The target is the HicB-like antitoxin of toxin-antitoxin system domain-containing protein from Faecalibaculum.

Target sequence: MTYQYPAAVFETEDGWTAVFPDLDGLTVSAATMEGLMEACREDMQAFLFAQKAQGAPLPQASGDITAQDVIRRYSLPYASGNMEEITVEA

Starting minibinder sequence: SQERRELRAAANEIRSAANELVEEMSQLARKYGWYKLAIPYADLHRQVSAIFIAVGQAHSMPPKEERRVLRQARRDLRKARRDMKRGVKEALSQ

Modelled complex:
Amino acid sequence: MTYQYPAAVFETEDGWTAVFPDLDGLTVSAATMEGLMEACREDMQAFLFAQKAQGAPLPQASGDITAQDVIRRYSLPYASGNMEEITVEA
Amino acid sequence: SQERRELRAAANEIRSAANELVEEMSQLARKYGWYKLAIPYADLHRQVSAIFIAVGQAHSMPPKEERRVLRQARRDLRKARRDMKRGVKEALSQ
Repeated sequence: MTYQYPAAVFETEDGWTAVFPDLDGLTVSAATMEGLMEACREDMQAFLFAQKAQGAPLPQASGDITAQDVIRRYSLPYASGNMEEITVEA
Repeated sequence: SQERRELRAAANEIRSAANELVEEMSQLARKYGWYKLAIPYADLHRQVSAIFIAVGQAHSMPPKEERRVLRQARRDLRKARRDMKRGVKEALSQ
């Protein structure tokens, strides 16, 4: 089963941070973009696995959400960012 | 300024410690099984994500307010570690 969720990605002083608006604000950080993408997949898989194990419904992925929307929702300290679609098989 | 640099360093230290805690939990889940540790795993991620968001939001606050948020974030991180250890122990005794 393939799952896909958007994450807002921001460059930080020490690397990169991603925030998933549909996964309760799941936040992932890494020193490099490559490391960030791998960590996003791992943490997303773990989040979805725990949701299933607890009997919780999986959240619906947002369409047409922007990084600015995510910045506003969580009052994040970034001026801009990019949306990335993160895909995992579970 | 010196105060801004000190607050930035404190925030980075908290984020680093939170990342280490998540990695520790991931290693435990790999060792003992994801099904066994699913609940403490999810609980830790929720706590750590809240800490990351709070620390990020504090960056745009006046220094006095940021310092207060960072102190709370450190307390929250200690609690998350305690809760993780308790949750893992409980899950493994089931």

All structures and binding effects here are computed rather than measured, and they may be mistaken.

Step 1. Can the Gln57Gly variant out-bind the starting design? Gln57, in the binder's second helix, hydrogen-bonds to the backbone of target Tyr74 and rests against Tyr74 and Ser75.

Prediction: No, it falls short. The variant cannot be placed reliably on the target, so its contacts are unknown. Glycine has no side chain to make the hydrogen bond and tends to loosen helices, and either could explain the loss. The starting design remains the current lead.

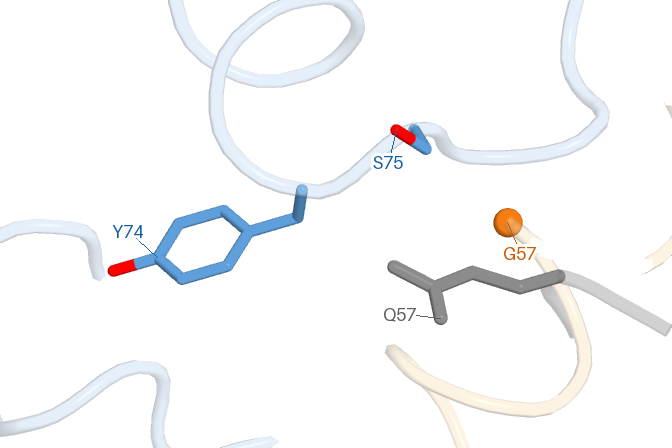
Gln57Gly is shown near target Tyr74 and Ser75, with the old side chain in gray, the new residue in orange and the target's residues in blue. Only one of the repeated predictions is pictured each time, with dashes for its possible hydrogen bonds; the text follows the consensus of the predictions, so the two can differ.

Step 2. Will Tyr35Val let the binder engage the target more strongly? Tyr35, in the binder's second helix, lies against target Phe49.

Prediction: No, about as strongly. Valine still meets Phe49, while binder Gln57 and His59 lose their packing against target Tyr74 and Pro77, respectively. The aromatic ring seems to offer no advantage over a small nonpolar group, and the current lead is unchanged.

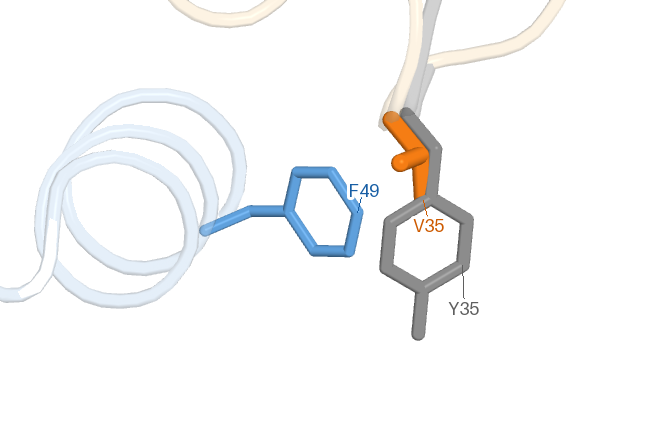
Tyr35Val is shown beside target Phe49.

Step 3. What happens to binding when the binder carries Ala38Met? Ala38, in its second helix, sits against target Phe49 and Ala50.

Prediction: Binding probably deteriorates. No trustworthy bound arrangement emerges for this variant. A plausible reason is that the two helices meet closely here, leaving room for a methyl group but not for methionine. Ala38 stays.

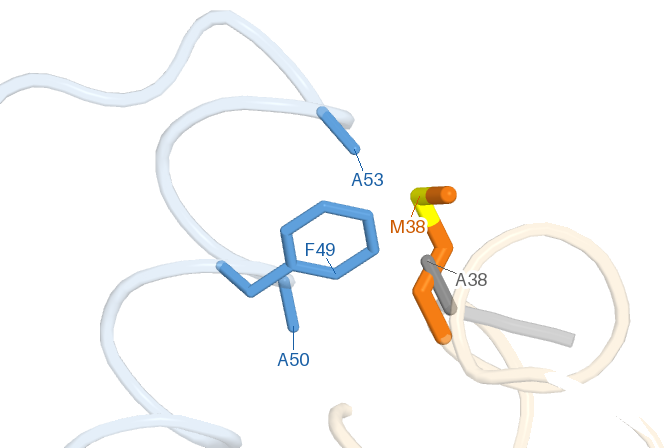
Ala38Met is shown with target Phe49, Ala50 and Ala53.

Step 4. Does the Tyr35Glu variant hold onto the target as well as the current lead? The edit puts an acidic side chain in place of the ring that leans on target Phe49.

Prediction: Yes, and even better. Glu35 makes no consistent contact with the target in this model, so the contacts do not explain the gain. Tyr35Glu is carried forward.

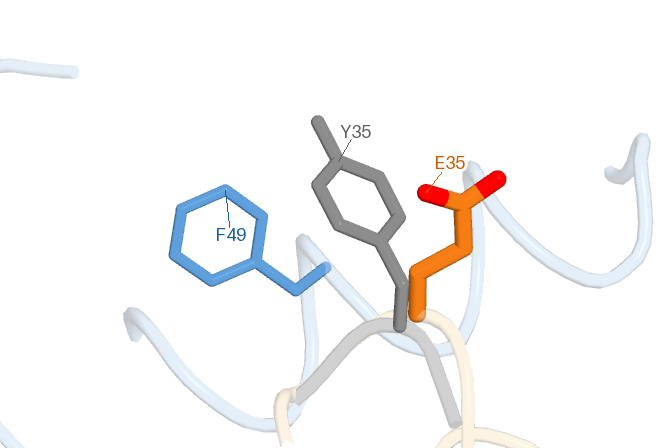
Tyr35Glu is shown beside target Phe49.

Step 5. Would Asn19Asp give a better binder than the current lead? Asn19, in the binder's first helix, only grazes target Ser29.

Prediction: No, an equivalent binder. Aspartate grazes Ser29 in the same way. The two side chains are similar in shape, and the added charge probably matters little at so faint a contact. The edit is set aside.

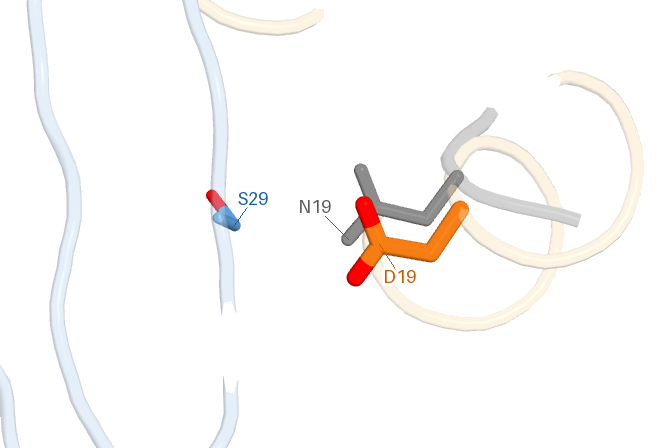
Asn19Asp is shown near target Ser29.

Step 6. Does Ile39Leu weaken the binder's hold on the target? Ile39, in the binder's second helix, presses against target Gln54.

Prediction: No, the hold is essentially unaffected. Leucine also reaches Gln54, which suggests that this spot accepts the same nonpolar bulk with different branching. The current lead keeps Ile39.

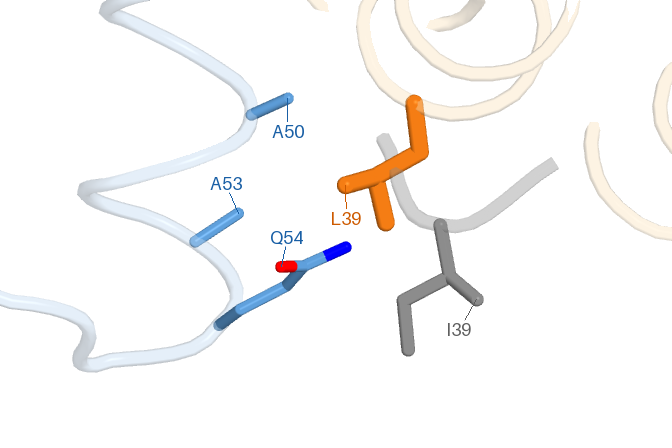
Ile39Leu is shown with target Ala50, Ala53 and Gln54.

Step 7. Can the Ser26Arg variant out-bind the current lead? Ser26, in the binder's first helix, scarcely reaches target Asp43.

Prediction: Yes, it can, by a wide margin. Arg26 forms a salt bridge with Asp43. Elsewhere, binder His45 gains a hydrogen bond to that same aspartate, and binder Ile39 and Ser49 settle against target Ala50 and Thr27, respectively. The long, positive side chain probably spans a gap that serine cannot, and may help seat the second helix too. Ser26Arg joins the current lead.

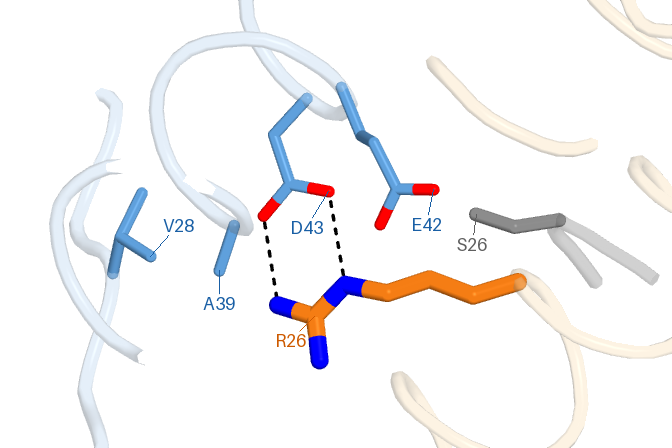
Ser26Arg is shown with target Val28, Ala39, Glu42 and Asp43.

Step 8. Will Gly56Ala let the binder engage the target more strongly? Gly56, in the binder's second helix, makes only glancing contact with target Pro77.

Prediction: Yes, more strongly. The new methyl group rests on the proline ring. The gain may come from this nonpolar contact, from alanine's greater preference for helices, or from both. Gly56Ala is kept.

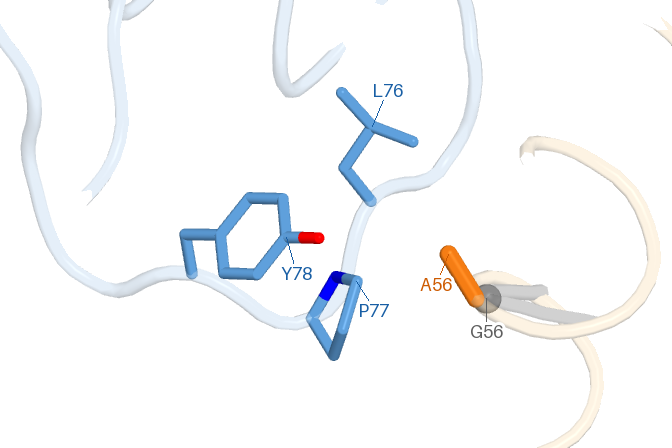
Gly56Ala is shown with target Leu76, Pro77 and Tyr78.

Step 9. What happens to binding when the binder carries Glu35Met? In the current lead, Glu35 just brushes target Phe49.

Prediction: Binding probably stays level. Methionine makes fuller contact with Phe49, as tyrosine and valine do, yet brings no advantage. Nonpolar packing from this position apparently counts for little, and Glu35 stays.

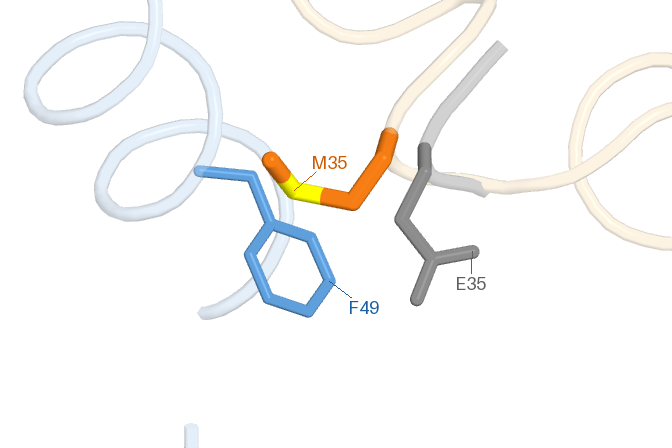
Glu35Met is shown beside target Phe49.

Step 10. Does the Glu35Gln variant hold onto the target as well as the current lead? The edit removes the charge from a side chain that lightly touches target Phe49.

Prediction: Yes, just as well. Glutamine touches Phe49 equally lightly, so the negative charge seems unnecessary. Glutamate, methionine and glutamine all suit helices better than tyrosine or valine, which is one possible reading of the results at this position. The current lead retains Glu35.

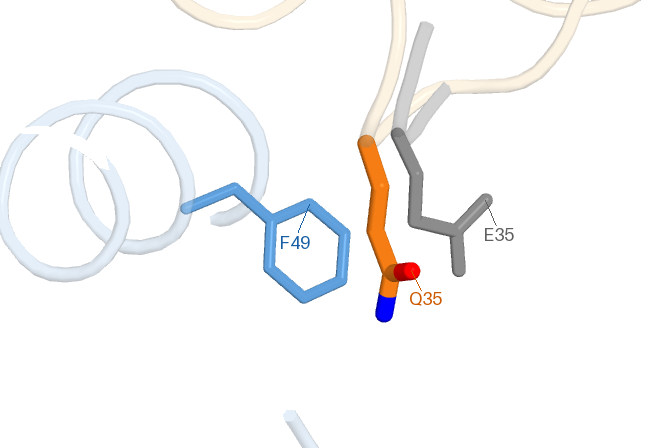
Glu35Gln is shown beside target Phe49.

Step 11. Would Asn12Lys give a better binder than the current lead? Asn12, in the binder's first helix, is in marginal contact with target Glu13.

Prediction: Yes, a better binder. Lys12 skims target Asp14 instead, and binder Ile53 loses its packing against target Gly25. No salt bridge appears, so the benefit may come from longer-range attraction between lysine and this acidic target loop. Asn12Lys is carried forward.

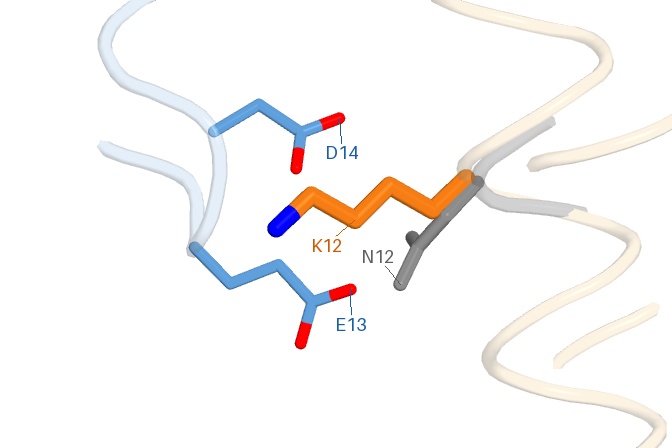
Asn12Lys is shown near target Glu13 and Asp14.

Step 12. Does His59Ser weaken the binder's hold on the target? His59, in the binder's second helix, leans on target Pro77.

Prediction: No, the hold is about the same. The shorter serine hardly reaches Pro77, while binder Glu35 gains packing against target Phe49. The histidine contact appears dispensable, perhaps because binder Ala56 also covers the proline. The edit is not adopted.

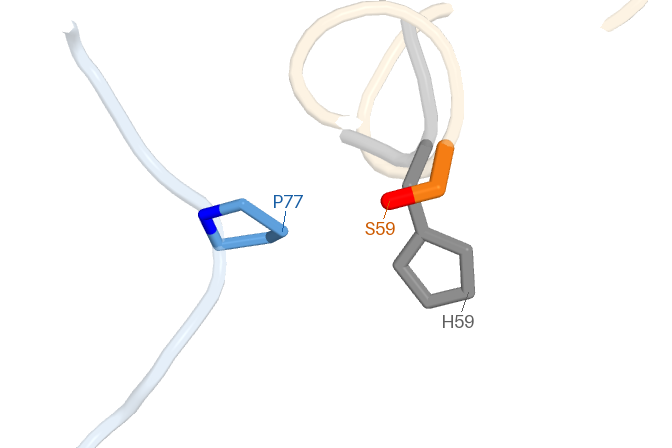
His59Ser is shown beside target Pro77.

Step 13. Can the Arg26Tyr variant out-bind the current lead? Binder Arg26 forms a salt bridge with target Asp43.

Prediction: No, it falls far short. Tyrosine lies against target Ala46, and the bridge is gone. Also lost are the salt bridge from binder Arg30 to target Glu42 and the packing of binder Trp34 and Ala38 against target Glu42 and Phe49, respectively. Binder Glu23 now sits near the like charge of target Glu42.

A new salt bridge from binder Arg8 to target Glu13 and a hydrogen bond from binder Asn19 to the backbone of target Ser29 do not make up the difference. With serine and tyrosine both predicted to trail arginine by so much, position 26 seems to need positive charge as well as reach. Arg26 stays.

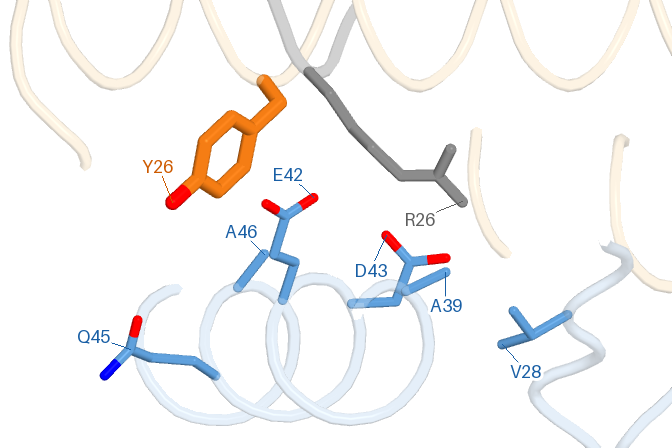
Arg26Tyr is shown with target residues including Glu42, Asp43 and Ala46.

Step 14. Will Arg30Asn let the binder engage the target more strongly? Arg30, one turn beyond Arg26 in the binder's first helix, makes a salt bridge with target Glu42.

Prediction: No, less strongly. Asn30 has no lasting contact with the target. Binder Arg26 picks up a bridge to target Glu42, and binder Arg8 one to target Glu13, but binder Trp34, Ile39 and Tyr41 lose their packing against target Glu42, Ala53 and Asp43, respectively. A short, neutral side chain probably cannot secure this acidic stretch of the target helix as arginine does. The current lead keeps Arg30.

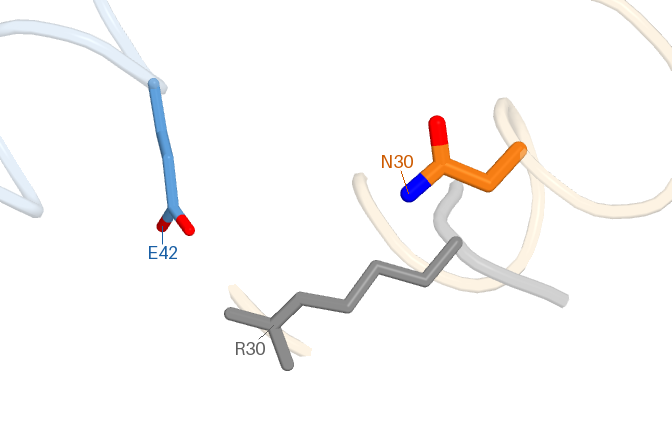
Arg30Asn is shown near target Glu42.

Step 15. What happens to binding when the binder carries Ser49Ala? Ser49, in its second helix, nestles against Leu26 and Thr27 in a target strand and hydrogen-bonds to the Thr27 backbone.

Prediction: Binding probably deteriorates. Alanine only skims the target from Asp24 to Thr27, and binder Ile39 loses its packing against target Ala53. Since the edit removes just a hydroxyl group, the missing hydrogen bond is the likely cause. Ser49 is retained.

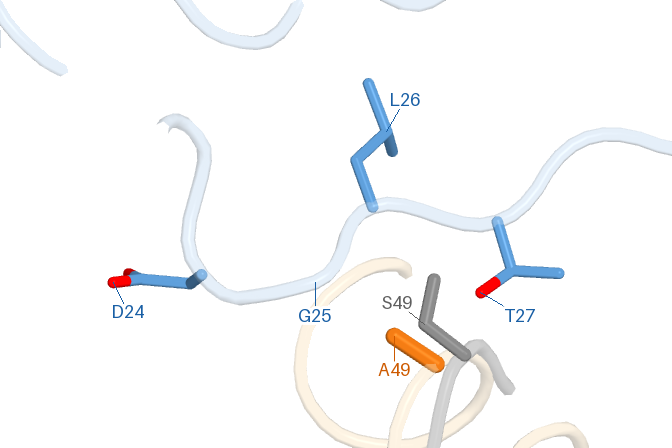
Ser49Ala is shown with target Asp24, Gly25, Leu26 and Thr27.

Step 16. Does the Trp34Val variant hold onto the target as well as the current lead? Trp34, in the binder's second helix, spreads across target Glu42, Ala46 and Phe49.

Prediction: Yes, and even better. Valine keeps the contacts with Ala46 and Phe49 and gives up Glu42, while binder Glu35 settles against target Phe49. A compact side chain may fit this nonpolar patch without crowding the charged residue next to it. Trp34Val joins the current lead.

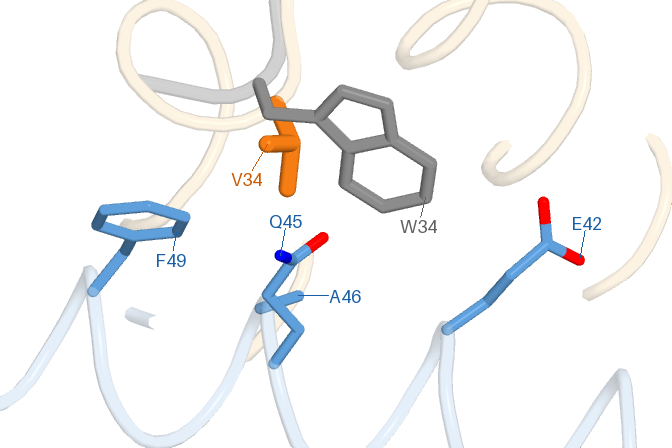
Trp34Val is shown with target Glu42, Gln45, Ala46 and Phe49.

Step 17. Would His45Asn give a better binder than the current lead? His45, in the binder's second helix, touches target Leu26 and Asp43 and hydrogen-bonds to the latter.

Prediction: No, an equivalent binder. Asparagine preserves the packing but not the hydrogen bond. That bond seems to add little, possibly because target Asp43 already has a partner in binder Arg26. His45 stays.

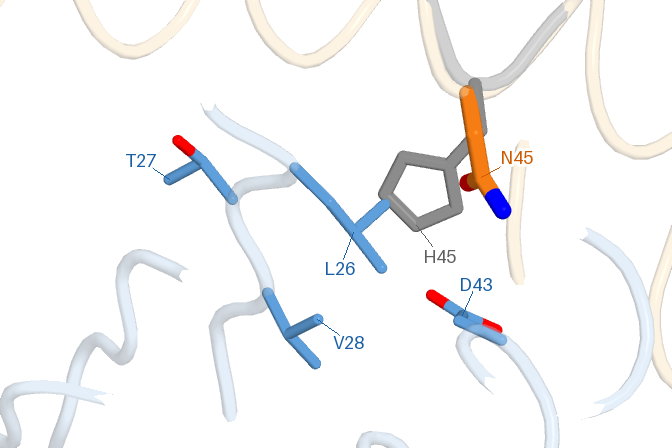
His45Asn is shown with target Leu26, Thr27, Val28 and Asp43.

Step 18. Does Arg15Lys weaken the binder's hold on the target? Arg15, in the binder's first helix, forms salt bridges with target Glu13 and Asp14.

Prediction: No, the hold is much the same. Lysine bridges only to Asp14, which suggests that a positive charge by this loop can serve without pairing with Glu13 as well. The current lead is unchanged.

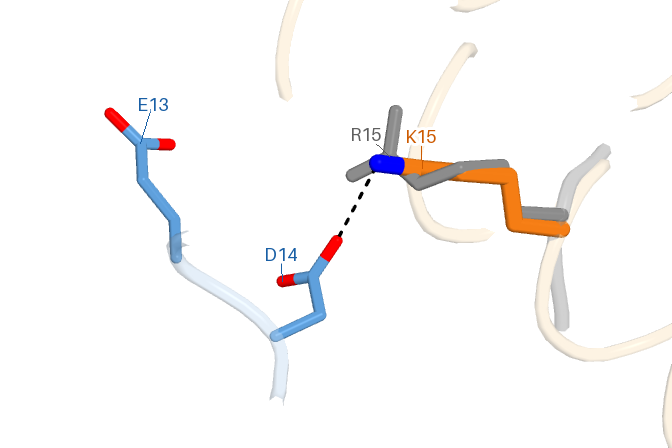
Arg15Lys is shown near target Glu13 and Asp14.

The best design overall carries Asn12Lys, Ser26Arg, Trp34Val, Tyr35Glu and Gly56Ala. It is predicted to bind far better than the starting design, and its interface is modelled with confidence.

Final sequence: SQERRELRAAAKEIRSAANELVEEMRQLARKYGVEKLAIPYADLHRQVSAIFIAVAQAHSMPPKEERRVLRQARRDLRKARRDMKRGVKEALSQ

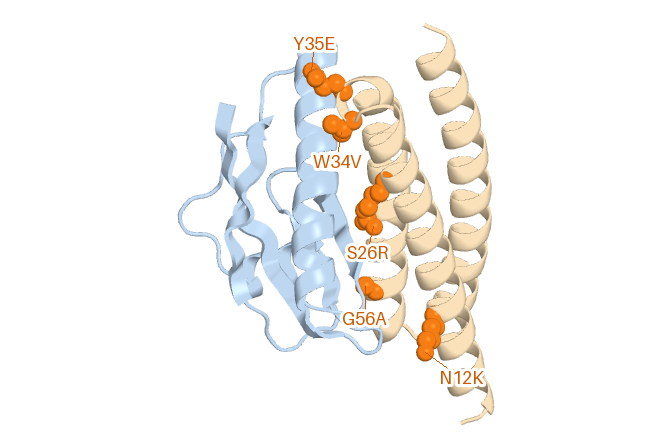
The whole final complex is shown with the target in pale blue, the binder in pale orange and the side chains that differ from the start as orange spheres.

For this target, the predictions favor a first helix that offers long, positive side chains to acidic residues. Binder Arg26, opposite target Asp43, has the largest effect, and binder Arg30, opposite target Glu42, also matters. By the target's Glu13 and Asp14, lysine is favored over asparagine at binder position 12, and either arginine or lysine serves at 15.

On the binder's second helix, they favor compact nonpolar residues: valine at 34 and alanine at 38 against the target patch around Phe49, and alanine at 56 against target Pro77. They also favor binder Ser49 and Gln57, whose polar side chains hydrogen-bond to the target backbone. Other binder positions are more forgiving, with glutamate, glutamine or methionine at 35, isoleucine or leucine at 39, histidine or asparagine at 45, and histidine or serine at 59 faring about equally.

The choices predicted to cost binding are serine or tyrosine at binder position 26, asparagine at 30, bulky tryptophan at 34 or methionine at 38, tyrosine or valine at 35, loss of the hydroxyl at 49, and glycine at 56 or 57.